User: How can a nanobody grip a site that mixes greasy side chains with charged ones? The target is an ACT-like domain-containing protein from Gammaproteobacteria.

Target: MDDERLYRFEFPERPGALLAFLTAIGNNWNISLFHYRNHGSDYGRLLAGVQIPDVELESFRQHVDDLGYPHTDESDNPVYKMFLA

Starting nanobody: QVQLAESGGGLVQAGGSLRLSCAASGRTDDIFGMGWFRQAPGKERDFVAGIKLSNGKTYYADSVKGRFTITRDNYKNTLYLQMDSLKPEDTAVYYCKGAVVDPDTFKPAAVWGQGTLVTVSS

This is the structural model for those sequences.
Amino acid sequence: MDDERLYRFEFPERPGALLAFLTAIGNNWNISLFHYRNHGSDYGRLLAGVQIPDVELESFRQHVDDLGYPHTDESDNPVYKMFLA
Amino acid sequence: QVQLAESGGGLVQAGGSLRLSCAASGRTDDIFGMGWFRQAPGKERDFVAGIKLSNGKTYYADSVKGRFTITRDNYKNTLYLQMDSLKPEDTAVYYCKGAVVDPDTFKPAAVWGQGTLVTVSS
């Protein structure tokens, strides 16, 4: 069973924002997909695949909430979900 | 900015084999998954096989397990579908699909090829 979930983040364009994400999330869960770009705006954007066992999902959501960056769960996106059939 | 081009379709007798190819070009680094779908006349487009690029895992519809094999050539950015033991019910237009990162929204987005027709005669 593939436990990968897909999340999209927006980071403020200031020092340490991406490092804070990697420290909060990457130390606890394996990041299997990582697409990051600085768009030359006030924000950077990340599409991350994170391997999260079902029993750890509530803890993951708490870590993300504590991080405080705008985010969207893209795991139910039909494009992504079709590969899990 | 990703383009997919299928080839390899044709007419084959039941029990025969075909190999489909899907060449990816453009911003291929944005691809995080690839797969094959098929659409028989009067039916919806159905999943056939897929590969997740993050871990290389392959996935198959129950109807094709043991008969079809999906593979990928990283150097040529080409996806393959080896179809063995073909049956008349495999007759369909086969489409290559790419799961890509949309450069503007950063959301998952689909890219489709034009399709290639496979006809399996009894």

Reply: It has to cover the greasy parts without burying charges unpaired. Structures and outcomes here are all computed, with nothing measured in a lab. Numbering is sequential along each chain. Every swap is in the binder, and each candidate is compared with the reference, the best design so far.

User: V101 in CDR3 rests against target H35 and L47. Any binding penalty from V101F?

Reply: Yes, a predicted penalty. The ring meets the same residues, so the spot may lack room for it.

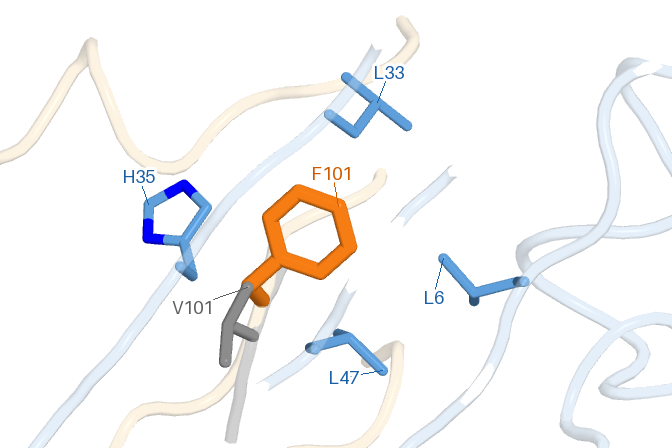
V101F near target L33, H35 and L47, with the old side chain gray, the new one orange and target residues blue. Each close-up shows one of several predicted models, with close polar atoms joined by dashes; the description keeps to bonds found in a majority of the models.

User: Y59 in CDR2 hydrogen-bonds to target D2 and touches F83, while A109 in CDR3 grazes target V79. Tell me if Y59H+A109D compromises binding.

Reply: No, predicted binding is intact. H59 trades both contacts for target A85, and D109 still grazes V79. The tyrosine seems dispensable.

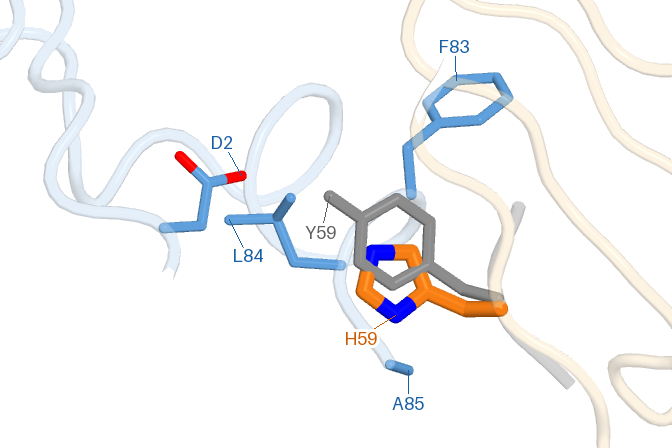
Y59H with target D2, F83, L84 and A85.

User: S54 in CDR2 hydrogen-bonds to target E4 and touches S32 and L33. T105 in CDR3 brushes target R8 and R45. Would S54F+T105N+A109D help or hurt the interaction?

Reply: Neither, really, as modelled. F54 covers target S32, L33 and F34, and N105 makes a backbone hydrogen bond to R8, but the binder loses its bonds to target D2 and E4. Gains and losses may cancel.

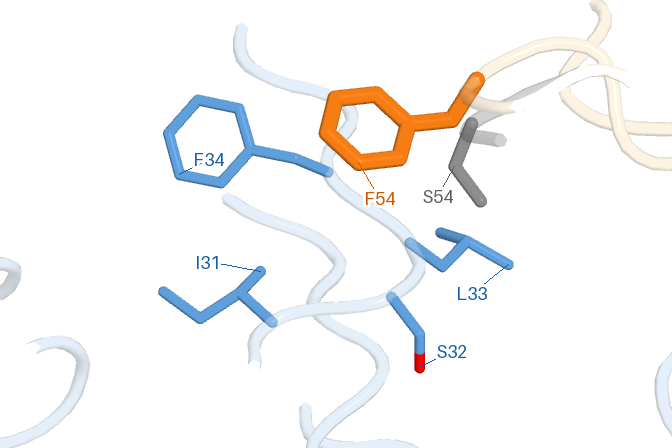
S54F by target I31 to F34, with the old binder laid onto the new pose.

User: D30 in CDR1 just reaches target R37. Any penalty from D30N?

Reply: None predicted, and no bonus either. N30 skims target H35 instead, so this peripheral charge apparently matters little.

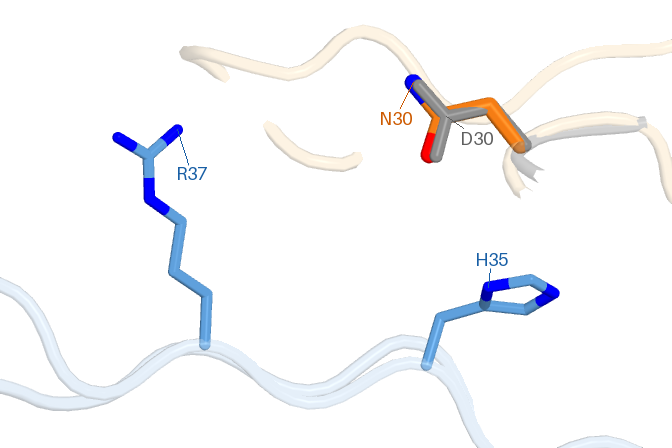
D30N with target H35 and R37.

User: F32 in CDR1 lies against target L33 and Y80. Tell me if F32G compromises binding.

Reply: Yes, predicted binding is badly compromised, and no reliable pose emerges. Glycine probably leaves a hydrophobic gap and loosens the loop.

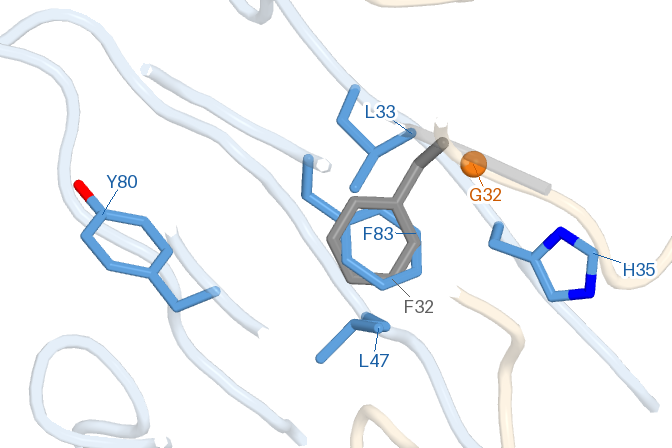
F32G with target L33, H35, L47, Y80 and F83.

User: P108 in CDR3 nestles among target L6, E74, N77 and V79. Would P108I help or hurt?

Reply: Hurt, by the prediction. Isoleucine keeps those partners and adds target L47, though binder K107 loses touch with target R8. Proline may be holding the loop in shape.

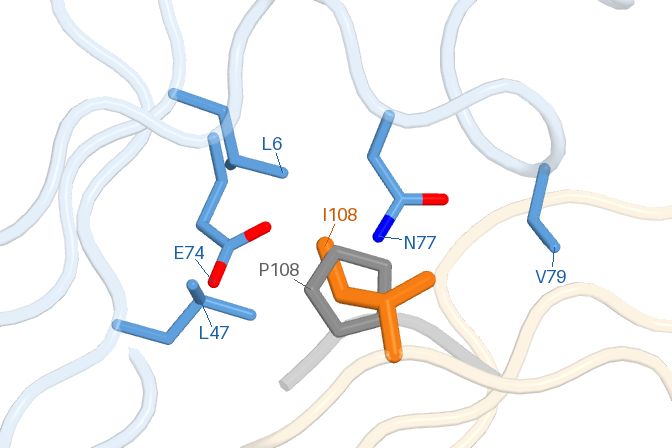
P108I with target L6, L47, E74, N77 and V79.

User: K97 in CDR3 leans on target M82, and Y59 still meets target D2 and F83. Any penalty from Y59H+K97A?

Reply: None; it's a predicted bonus, and this becomes the reference. A97 contacts target F83, while H59 skims F83 to A85. Removing a charge beside this greasy helix plausibly helps. Y59H was in a neutral pair earlier, which points toward K97A without isolating it.

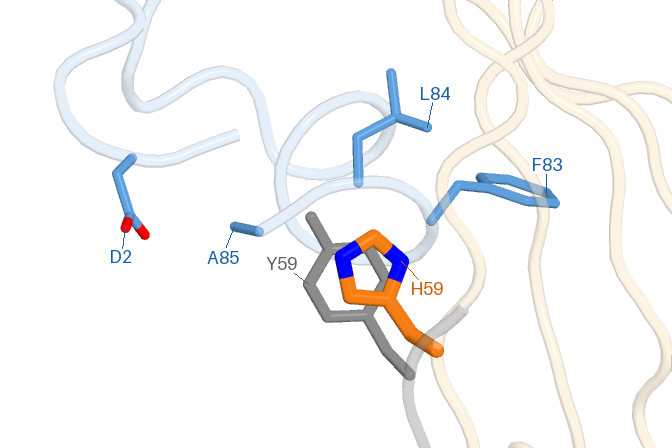
Y59H near target D2, F83, L84 and A85.

User: In CDR3, F106 spans target R8, H35 to R37 and R45 to L47. V101 meets target H35 and L47, and A110 meets V79. Tell me if V101N+F106V+A110W compromises binding.

Reply: Yes, heavily, as modelled. N101 keeps its partners and W110 adds target M82 and F83, but V106 retains only R8, R45 and L47. The lost ring is a suspect, though any of these swaps could contribute.

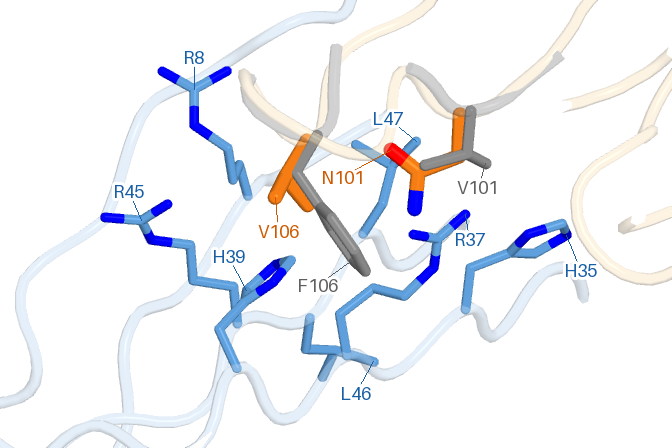
F106V and V101N with target R8, H35, R37, R45 and L47.

User: D104 in CDR3 has a backbone hydrogen bond to target R45, and A109 grazes target V79. Would D104I+A109F help or hurt?

Reply: It's expected to hurt. Both contacts persist, while binder V101 loses target L47 and binder K107 loses target R8. The added hydrophobic bulk finds no new partners and may shift the loop.

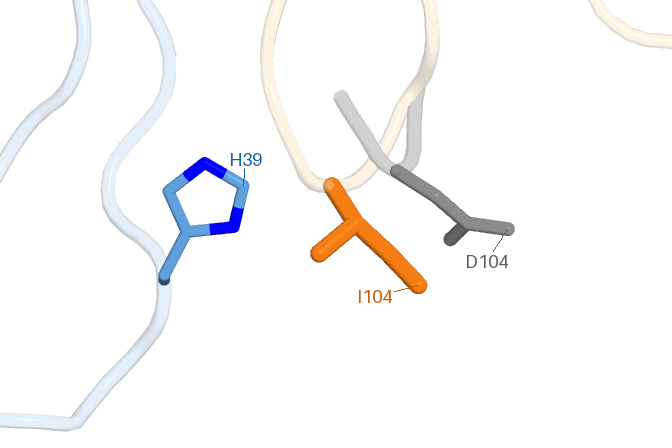
D104I beside target H39.

User: F106 has target R8, R37 and R45 around it. Any penalty from F106E?

Reply: Yes, a computed penalty. Glutamate hydrogen-bonds to target H35 and H39 but gives up Y36, R37, L46 and L47. Despite the arginines, this pocket seems to prefer a broad nonpolar face to an opposite charge.

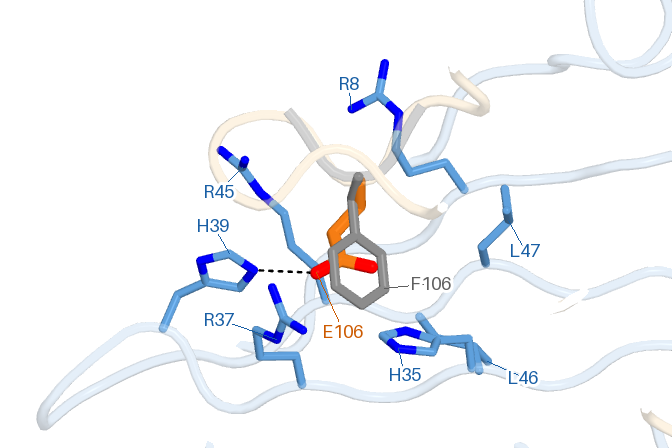
F106E with target R8, H35, R37, H39 and R45 to L47.

User: R27 in CDR1 sits near the like-charged target R37. P108 now touches target L6, L47, N77, V79 and Y80. Tell me if R27N+P108S compromises binding.

Reply: Yes, predicted binding falls sharply. Neither new residue holds a steady target contact. Losing proline's shape and packing would fit the P108I result, but R27N may share the blame.

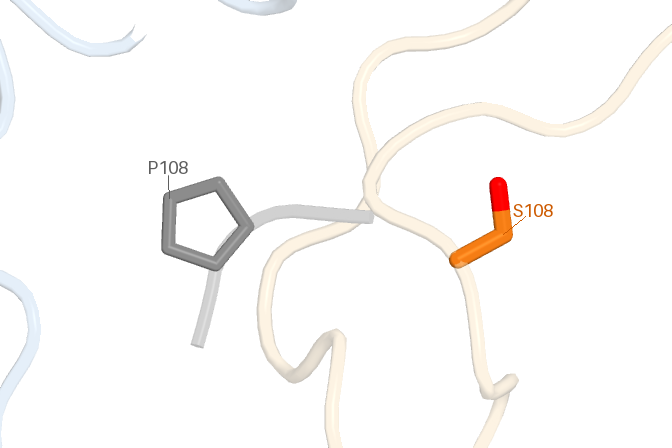
P108S, with the old binder laid onto the new pose.

User: N55 in CDR2 has no lasting target contact. Would N55R help or hurt?

Reply: Neither, in the prediction. Arginine reaches target S32 and Q51, probably too exposed there to add much.

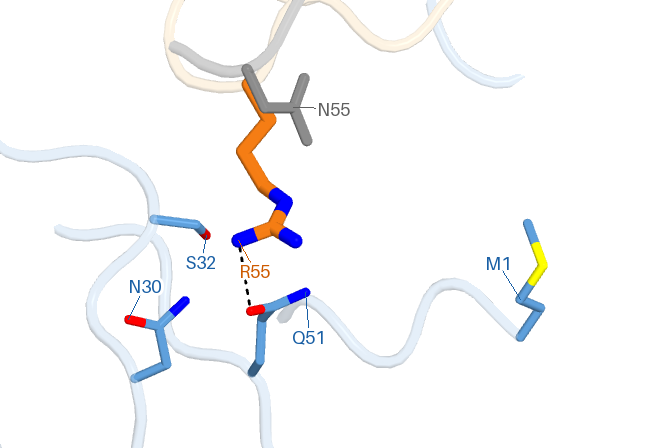
N55R with target M1, N30, S32 and Q51.

User: G98 in CDR3 lightly touches target F83. Any penalty from N55R+G98A?

Reply: No penalty or bonus is predicted. R55 brushes target Q51, and A98 stays at the edge of F83, apparently burying little.

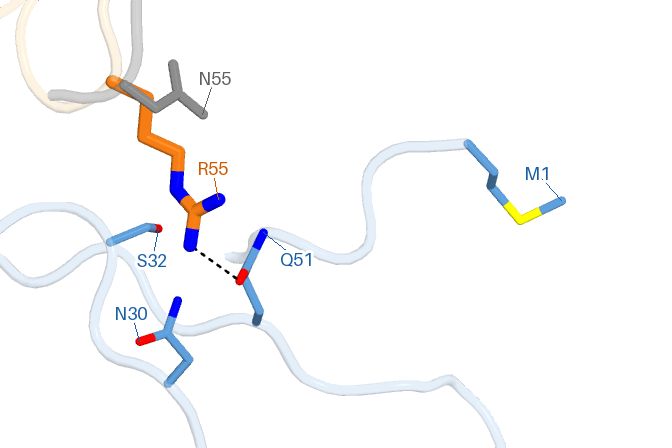
N55R near target M1, N30, S32 and Q51.

User: F32 rests on target L33, G98 grazes target F83, and F106 fills its pocket. Tell me if F32Y+G98R+F106L compromises binding.

Reply: Yes, severely, as computed. Y32 touches target L33 and Y80, R98 still grazes F83, and L106 loses R8 and Y36. A smaller pocket residue or a charge near the helix could be responsible, but the swaps can't be separated.

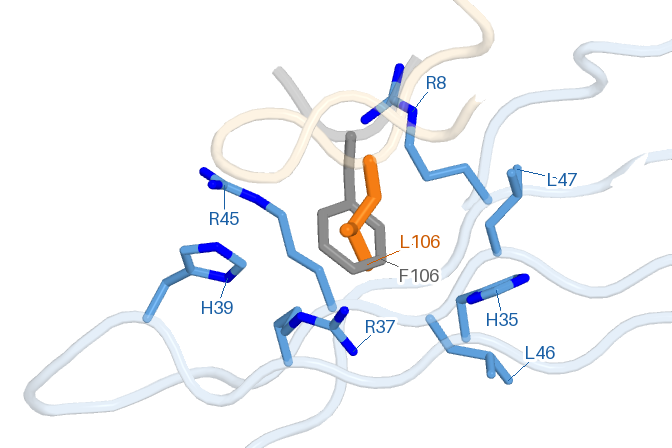
F106L with target R8, H35, R37, H39 and R45 to L47.

User: D29 in CDR1 skims target H35. Would D29E help or hurt?

Reply: Neither, by the prediction. The longer acid makes the same glancing contact.

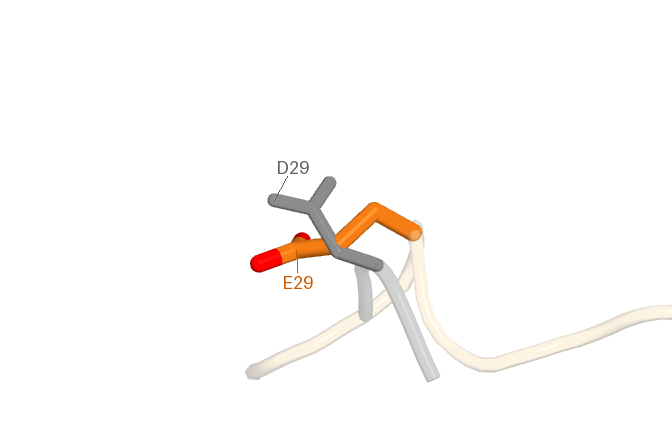
D29E, with no target residue close enough to draw.

User: S54 now hydrogen-bonds to the backbone of target S32. Any penalty from S54F alone?

Reply: None; a bonus is predicted, and this is the new reference. The ring lies along target I31 to F34, likely burying strand surface that serine leaves open. Binder N55 takes over the bond to S32, and binder D29 gains a backbone bond to target R37. The earlier neutral candidate had other swaps and a different reference, and either could have masked the benefit.

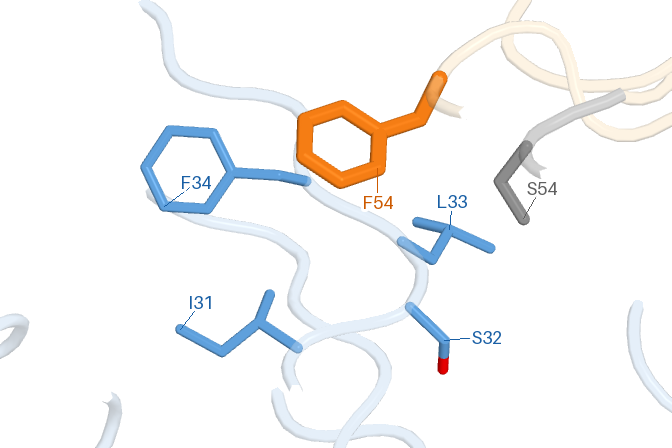
S54F with target I31, S32, L33 and F34.

User: F54 covers that stretch, A97 contacts target F83, and T105 brushes target R8 and R45. Tell me if F54V+A97K+T105N compromises binding.

Reply: Yes, the predicted loss is large. V54 only skims target S32, K97 is back against M82, and N105 changes little. Losing the ring and restoring the charge probably both cost something.

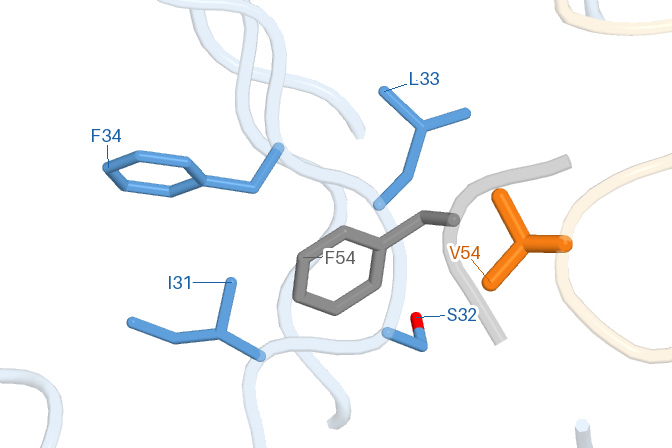
F54V with target I31 to F34.

User: N55 bonds to the backbone of target S32, D104 has its backbone bond to target R45, and T105 brushes target R8 and R45. Would N55R+D104N+T105N help or hurt?

Reply: Help, as modelled, so this becomes the reference. R55 grazes target N30 and I31, and both asparagines keep the existing contacts. Binder D29 adds a backbone bond to target H35, and binder K52 meets target L33. These small shifts don't clearly explain the gain, and no single swap can be credited.

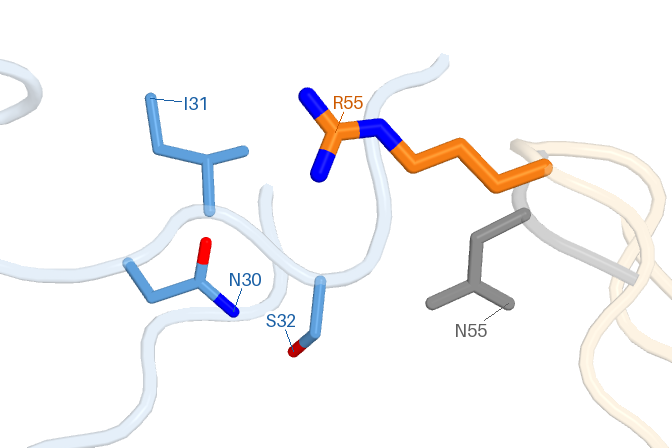
N55R with target N30, I31 and S32.

User: Which design comes out best overall?

Reply: That last candidate, carrying S54F+N55R+Y59H+K97A+D104N+T105N. It has a confidently modelled interface and is predicted to bind far better than the start.

Final nanobody: QVQLAESGGGLVQAGGSLRLSCAASGRTDDIFGMGWFRQAPGKERDFVAGIKLFRGKTHYADSVKGRFTITRDNYKNTLYLQMDSLKPEDTAVYYCAGAVVDPNNFKPAAVWGQGTLVTVSS

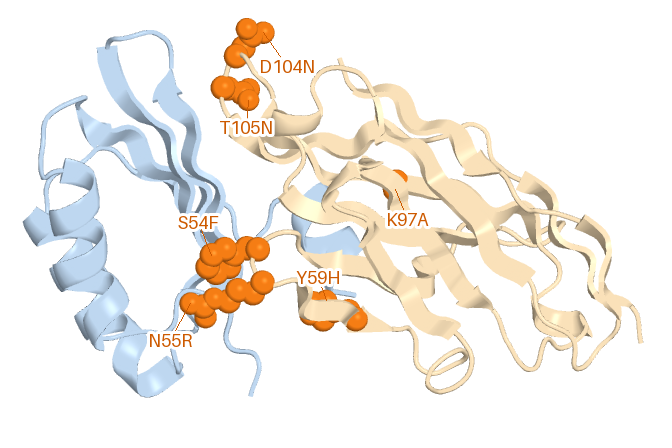
The final complex, with the target pale blue, the binder pale orange and side chains that differ from the start as orange spheres.

User: What does this target want from a binder?

Reply: The predictions favor aromatic rings on its strands: binder F32 over target L33, H35 and L47, F54 along target I31 to F34, and F106 between target arginines and leucines. They also favor compact valine at binder 101 and proline at 108, beside target L47, N77 and V79.

The target's helix around M82 and F83 seems to suit nonpolar partners, including binder F37, A99, W112 and a small, uncharged residue at 97. Polar anchors come from binder K52's salt bridge with target E4, and from backbone hydrogen bonds linking binder D29 to target H35 and R37, and binder P103 and N104 to target R45.

Binder positions 29, 30, 55 and 59 look tolerant of the swaps tried. The predictions argue against stripping the rings, putting an acid at 106, replacing P108, enlarging V101, or adding greasy bulk at 104 and 109 together.